Engineer: The target is a PIN domain protein from Sphingobacteriaceae, and the site is a mostly helical surface with adjoining loops.

Its sequence is: MKNVFVDTNILIDLLADRPPFSKFAIEIFNLAEKKQVRLFTSSHSYATTHYLLKKHVGEKELRELLYSLLDFIDLISIDKSIIKKSLLSNHKDFEDAIQIFAANSIVGMDFIITRNLKDFKNAGIIVLPPDEVIQFL

The starting 63-residue minibinder is: NRENMTYKERVLELYDLMLKLYRKRLAISPGEEWIGGKASAEDIREVIEQLEDDKQDFIKRNQ

Here is the predicted structure of the unmutated complex.
Amino acid sequence: MKNVFVDTNILIDLLADRPPFSKFAIEIFNLAEKKQVRLFTSSHSYATTHYLLKKHVGEKELRELLYSLLDFIDLISIDKSIIKKSLLSNHKDFEDAIQIFAANSIVGMDFIITRNLKDFKNAGIIVLPPDEVIQFL
Amino acid sequence: NRENMTYKERVLELYDLMLKLYRKRLAISPGEEWIGGKASAEDIREVIEQLEDDKQDFIKRNQ
């Protein structure tokens, strides 16, 4: 069973329908429901997903969606160590650095799944887009 | 109260919440944008069908 970290844009694909990407996000989530993959994301991903969706989805409905997803995905807490590593890193995007160090805080993380491959260079974990990662799950 | 729901009930609720979201997206009037930009009605219907199929598969597997 593979351990995979999903970036914020995969959660947005799942909840906001970005064809063709939503179908791949939904398939990854279906594999997690079937216990064929173990999904992780960060608490930062949840906060950012809420922020981006809040003006398009009612607050009660949005919280219900995000709460329900917790049955299928493990949250990595963003602590002081992750923030320090991110601040000291050479990654161009600070939020992506946080995601990289969150994923690296889990021993045995197999993949980072993101559509933003450029900003995830030198992550120390194999980075794949959702459509490419499915063949390895 | 979600804390009193079984796992099966929570999974079914998630599918229903997602279907509600995508069906709402399908009904968006011309000129209104959704978070992911514009998608064709055919693309959104394909995702709805995928979610409906996944929900029915879950129901069948858990009976």

Analyst: Every structure and outcome here is a computed prediction, with no binding measurements behind it.

Engineer: Is Leu17Asn, in the binder's first helix, an upgrade or a downgrade?

Analyst: Neither; a predicted sideways move. Leucine touches target Glu64 and Leu65, while polar asparagine keeps only Leu65. The start remains the parent sequence, which only a better candidate replaces.

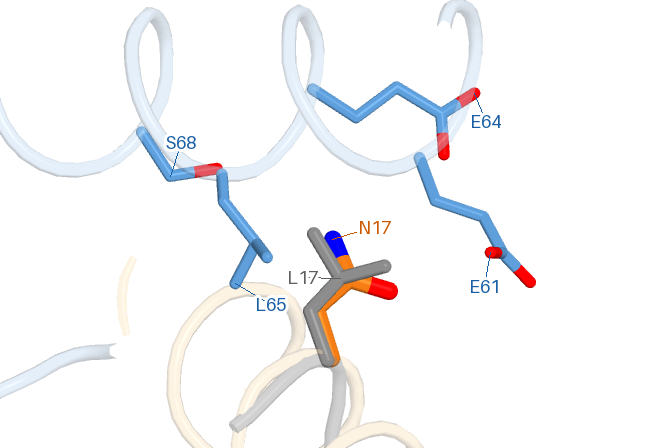
Leu17Asn, with the old side chain gray, the new one orange, and target Glu64 and Leu65 blue. Dashes in these pictures mark polar contacts in a single prediction; the discussion ignores those that don't recur across predictions.

Engineer: Would Leu51Lys, in the second helix, give me a better binder?

Analyst: No, an equivalent one is expected. Packing against target Ile26 fades, but binder Tyr22 picks up that residue, perhaps compensating.

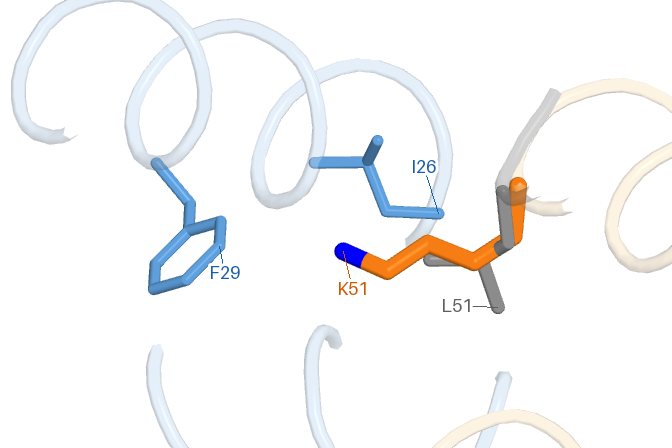
Leu51Lys beside target Ile26 and Phe29.

Engineer: Following Gly36Glu, in the connecting loop, how does the binder compare?

Analyst: It is predicted to bind comparably. Glycine only grazes the target; glutamate reaches target Ile12 and forms a salt bridge with Arg115. Repulsion from target Asp17 may cancel the benefit.

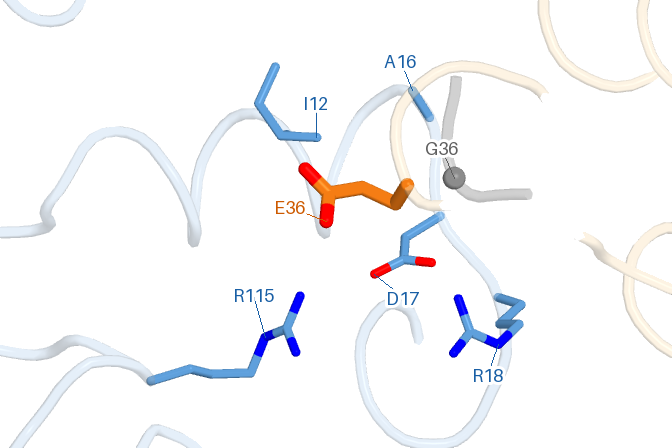
Gly36Glu near target Ile12, Asp17 and Arg115.

Engineer: Is Tyr22His with Asp43Ile, one in each helix, a step up or down?

Analyst: A predicted step down. Binder Tyr22 hydrogen-bonds to target Ser22 and the backbone of Asp13 and Leu14, while binder Asp43 rests against target Pro19. This candidate cannot be placed reliably, so its contacts offer no explanation.

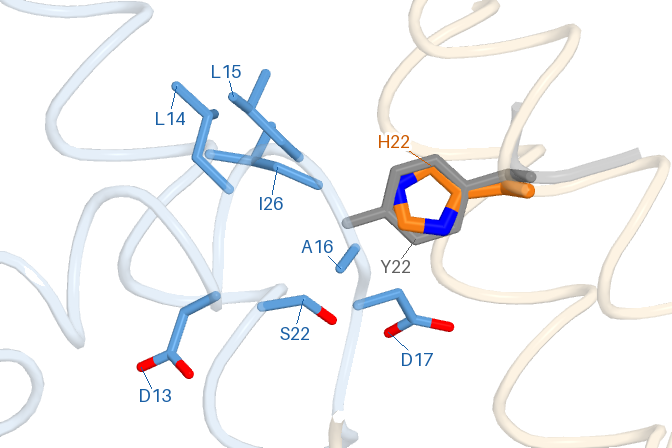
Tyr22His with target Asp13, Leu14 and Ser22.

Engineer: Would ordering Arg10Lys, in the first helix, get me a better binder?

Analyst: Yes, according to the prediction, and it carries forward. Both side chains form a salt bridge with target Asp71, so the gain may be indirect. Binder Arg2 now also pairs with that aspartate, binder Tyr7 reaches target Glu33 and Lys35, and binder Glu13 escapes the like charge of target Glu64.

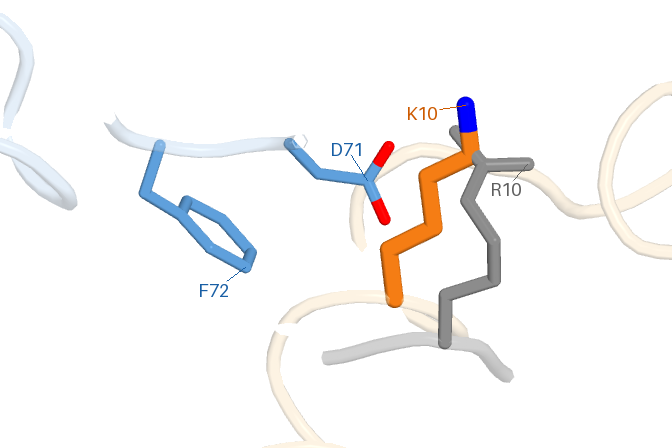
Arg10Lys beside target Asp71 and Phe72.

Engineer: How does Arg2Lys, near the binder's N-terminus, compare with that parent sequence?

Analyst: Modelled binding is worse. Lysine still touches target Tyr67 but loses Ser68 and the Asp71 salt bridge, suggesting that arginine's longer reach matters here.

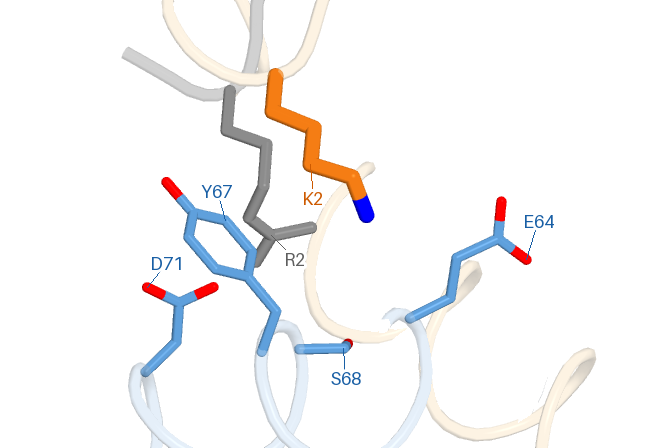
Arg2Lys near target Tyr67, Ser68 and Asp71.

Engineer: Is Ile44Val, in the second helix, an upgrade or a downgrade?

Analyst: Neither, as computed. Valine sits against target Asp17, which isoleucine only brushes, but a hydrocarbon probably gains little beside a charged residue.

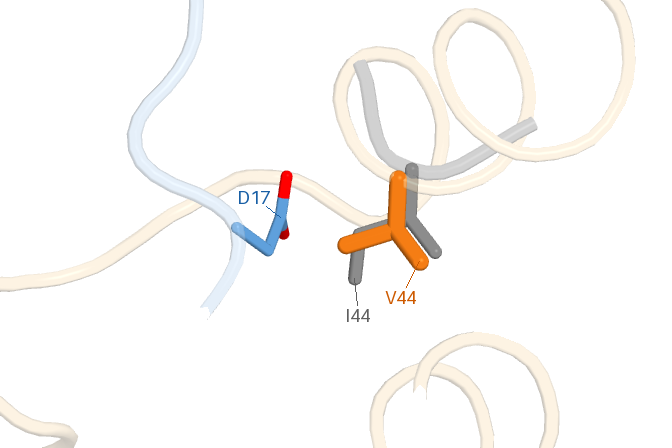
Ile44Val beside target Asp17.

Engineer: Would Asp54Ser with Phe58Arg, further along that helix, improve the binder?

Analyst: Yes, better binding is predicted, and both join the parent sequence. Serine keeps aspartate's hydrogen bond to target Asn30. Arginine only skims target Glu33, where phenylalanine makes fuller contact. A more positive charge may suit that glutamate, though this candidate cannot separate the changes.

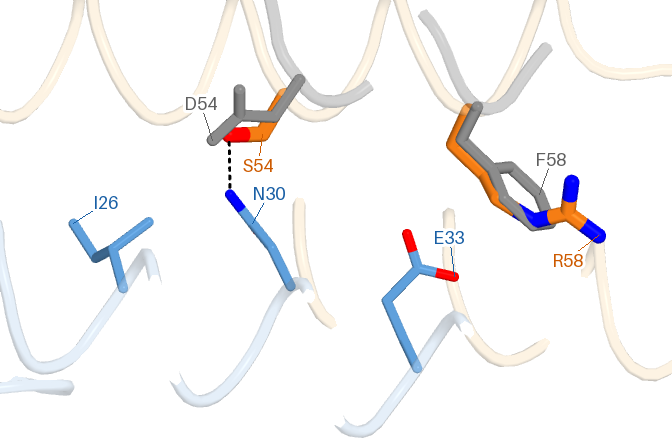
Asp54Ser and Phe58Arg with target Ile26, Asn30 and Glu33.

Engineer: Following Tyr22Val and Asp43Met, how does binding compare?

Analyst: It is expected to be worse. Methionine preserves the contact with target Pro19, but valine merely touches target Asp17, giving up tyrosine's hydrogen bonds to the target backbone and Ser22. That loss is a plausible cause, though it is not isolated.

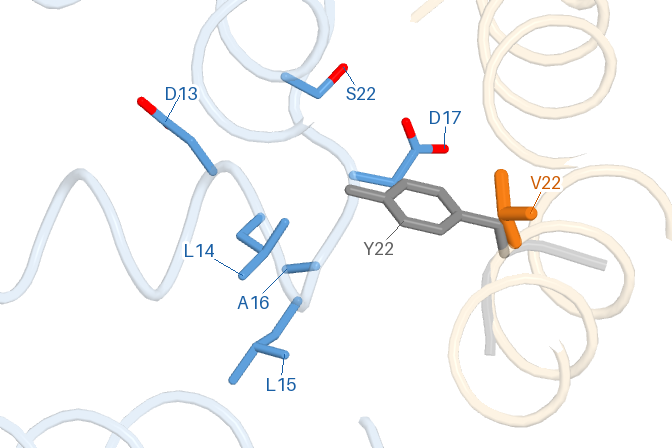
Tyr22Val beside target Asp13 through Asp17 and Ser22.

Engineer: Are the loop changes Ile35Pro and Lys38Ala together an upgrade or a downgrade?

Analyst: A predicted upgrade, and both are kept. Proline meets target Ile12, Leu52, Leu53 and His56 just as isoleucine does, and alanine, like lysine, hardly reaches target Arg18. The contacts don't explain the gain; proline might stiffen the loop, or removing lysine might ease repulsion.

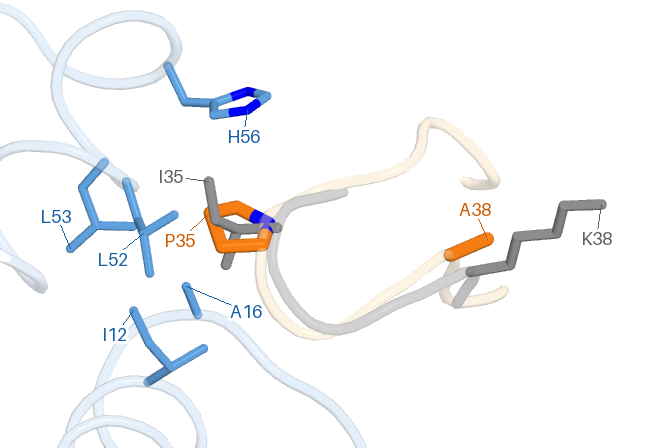
Ile35Pro and Lys38Ala with target Ile12, Leu52, Leu53 and His56.

Engineer: Would Tyr15Ser with Gln50Trp, one per helix, give me a better binder?

Analyst: No, a far worse one is predicted. Binder Tyr15 lies against target Phe29 and hydrogen-bonds to Asn30, whereas little serine makes no lasting contact. Tryptophan still covers target Lys23 and Ile26 but lacks glutamine's hydrogen bond to the Lys23 backbone. Either loss could contribute.

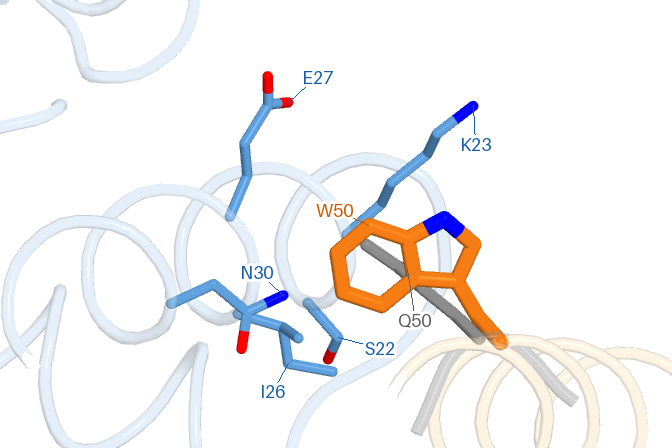
Gln50Trp near target Lys23 and Ile26.

Engineer: With Met18Arg and Lys24Val in the first helix, how does the candidate compare?

Analyst: Its computed binding is far worse. Methionine nestles against target Leu14, Leu15 and Phe29; arginine loses Phe29 and brings charge into a hydrophobic patch. That seems the likelier culprit, since binder position 24 scarcely meets the target either way.

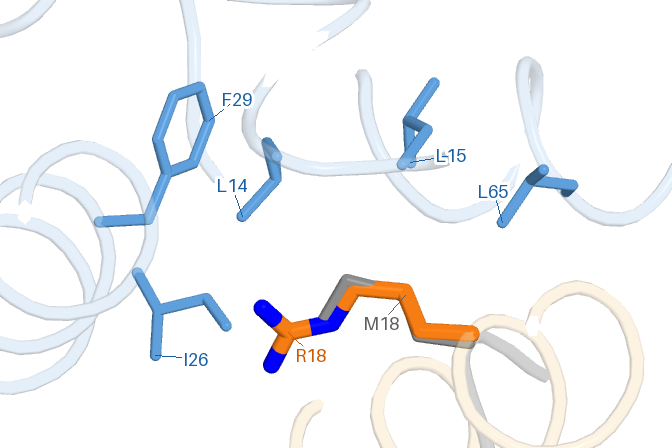
Met18Arg among target Leu14, Leu15 and Phe29.

Engineer: Is Glu13Thr, in the first helix, plus Asp43Tyr a step up or down?

Analyst: A large predicted step down. Threonine loses glutamate's hydrogen bond to target Ser68. Tyrosine keeps contact with target Pro19, but its bulk may disturb the fit, as binder Tyr22 and Arg25 lose some bonding to the target backbone. The blame cannot be divided.

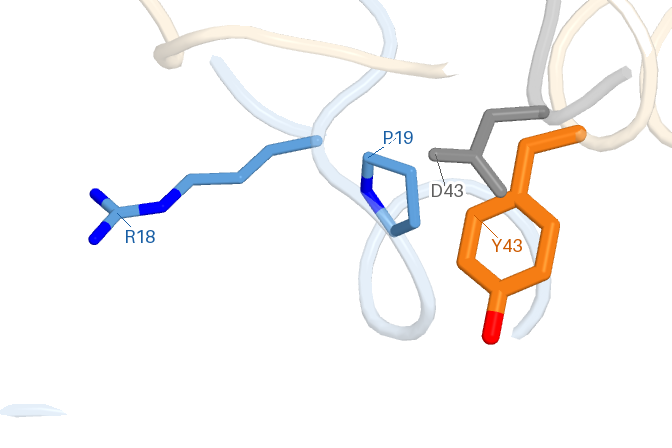
Asp43Tyr beside target Arg18 and Pro19.

Engineer: Would ordering Asp57Trp, late in the second helix, get me a better binder?

Analyst: No, a worse one is expected. Aspartate forms a salt bridge with target Lys34. Tryptophan only leans against it, apparently a poor substitute for an opposite charge.

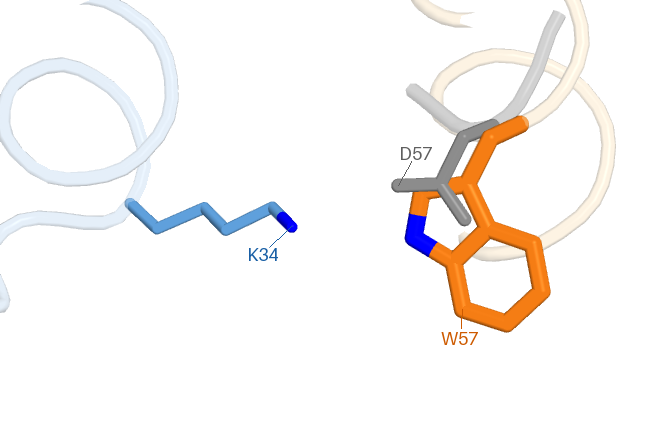
Asp57Trp beside target Lys34.

Engineer: Following the reversal Ser54Asp, how does the binder compare with the parent sequence?

Analyst: It is predicted to bind worse, which supports serine in its own right. Both residues hydrogen-bond to target Asn30, but the salt bridge between binder Asp57 and target Lys34 disappears, perhaps unsettled by the added charge.

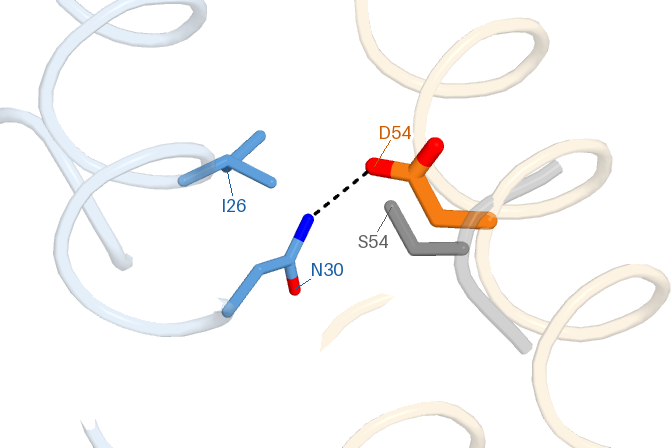
Ser54Asp near target Ile26 and Asn30.

Engineer: Is Arg2Phe with the loop change Gly37Glu an upgrade or a downgrade?

Analyst: A downgrade, as modelled. Phenylalanine touches target Tyr67, Ser68 and Asp71 but cannot form arginine's salt bridge. Glutamate adds contacts that glycine lacks, including a salt bridge to target Arg115, while binder Pro35 loses target Ile12. Arg2Lys suggests that removing arginine contributes.

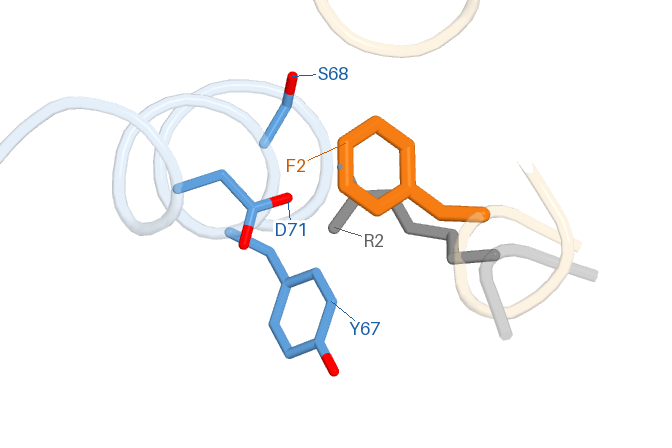
Arg2Phe with target Tyr67, Ser68 and Asp71.

Engineer: Would Tyr22Arg with Arg58Phe give me a better binder?

Analyst: No, a predicted equivalent, so the parent sequence stays. Like tyrosine, binder Arg22 hydrogen-bonds to the target backbone at Asp13, Leu14 and Asp17, which may explain the tolerance. Binder Phe58 trades a salt bridge with target Glu33 for simple packing.

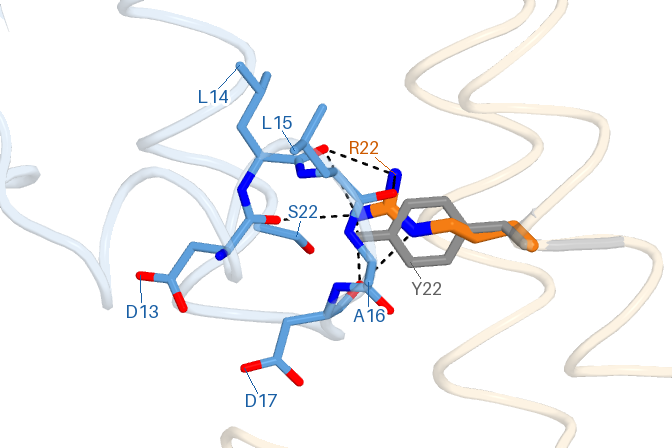
Tyr22Arg beside target Asp13 through Asp17 and Ser22.

Engineer: Which candidate is best overall?

Analyst: The one carrying Arg10Lys, Ile35Pro, Lys38Ala, Asp54Ser and Phe58Arg. It has a confidently modelled interface and is predicted to bind far better than the start.

Its sequence is: NRENMTYKEKVLELYDLMLKLYRKRLAISPGEEWPGGAASAEDIREVIEQLEDSKQDRIKRNQ

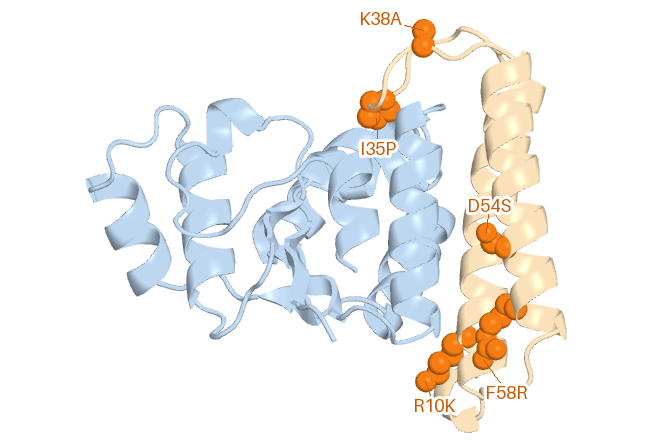
The final complex, with the target pale blue, the binder pale orange, and side chains that differ from the start as orange spheres.

Engineer: What does this target want from a binder?

Analyst: From single changes, the predictions favor binder Arg2 and Lys10 near target Asp71, a small neutral Ser54 facing target Asn30, and an acidic Asp57 opposite target Lys34.

Paired changes give less certain guidance. They favor hydrophobic Met18 and aromatic Tyr15 on the binder against target Phe29, and a long hydrogen-bond donor, tyrosine or arginine, at binder position 22 to reach the target backbone. They also favor Pro35 with Ala38 in the binder's loop, and keeping its Glu13, Asp43 and Gln50.

Binder positions 17, 36, 44 and 51 tolerate the substitutions tried. The predictions argue against putting charge into the hydrophobic patch, shortening side chains that reach the target backbone, and exchanging the salt bridges of binder positions 2 and 57 for aromatic bulk.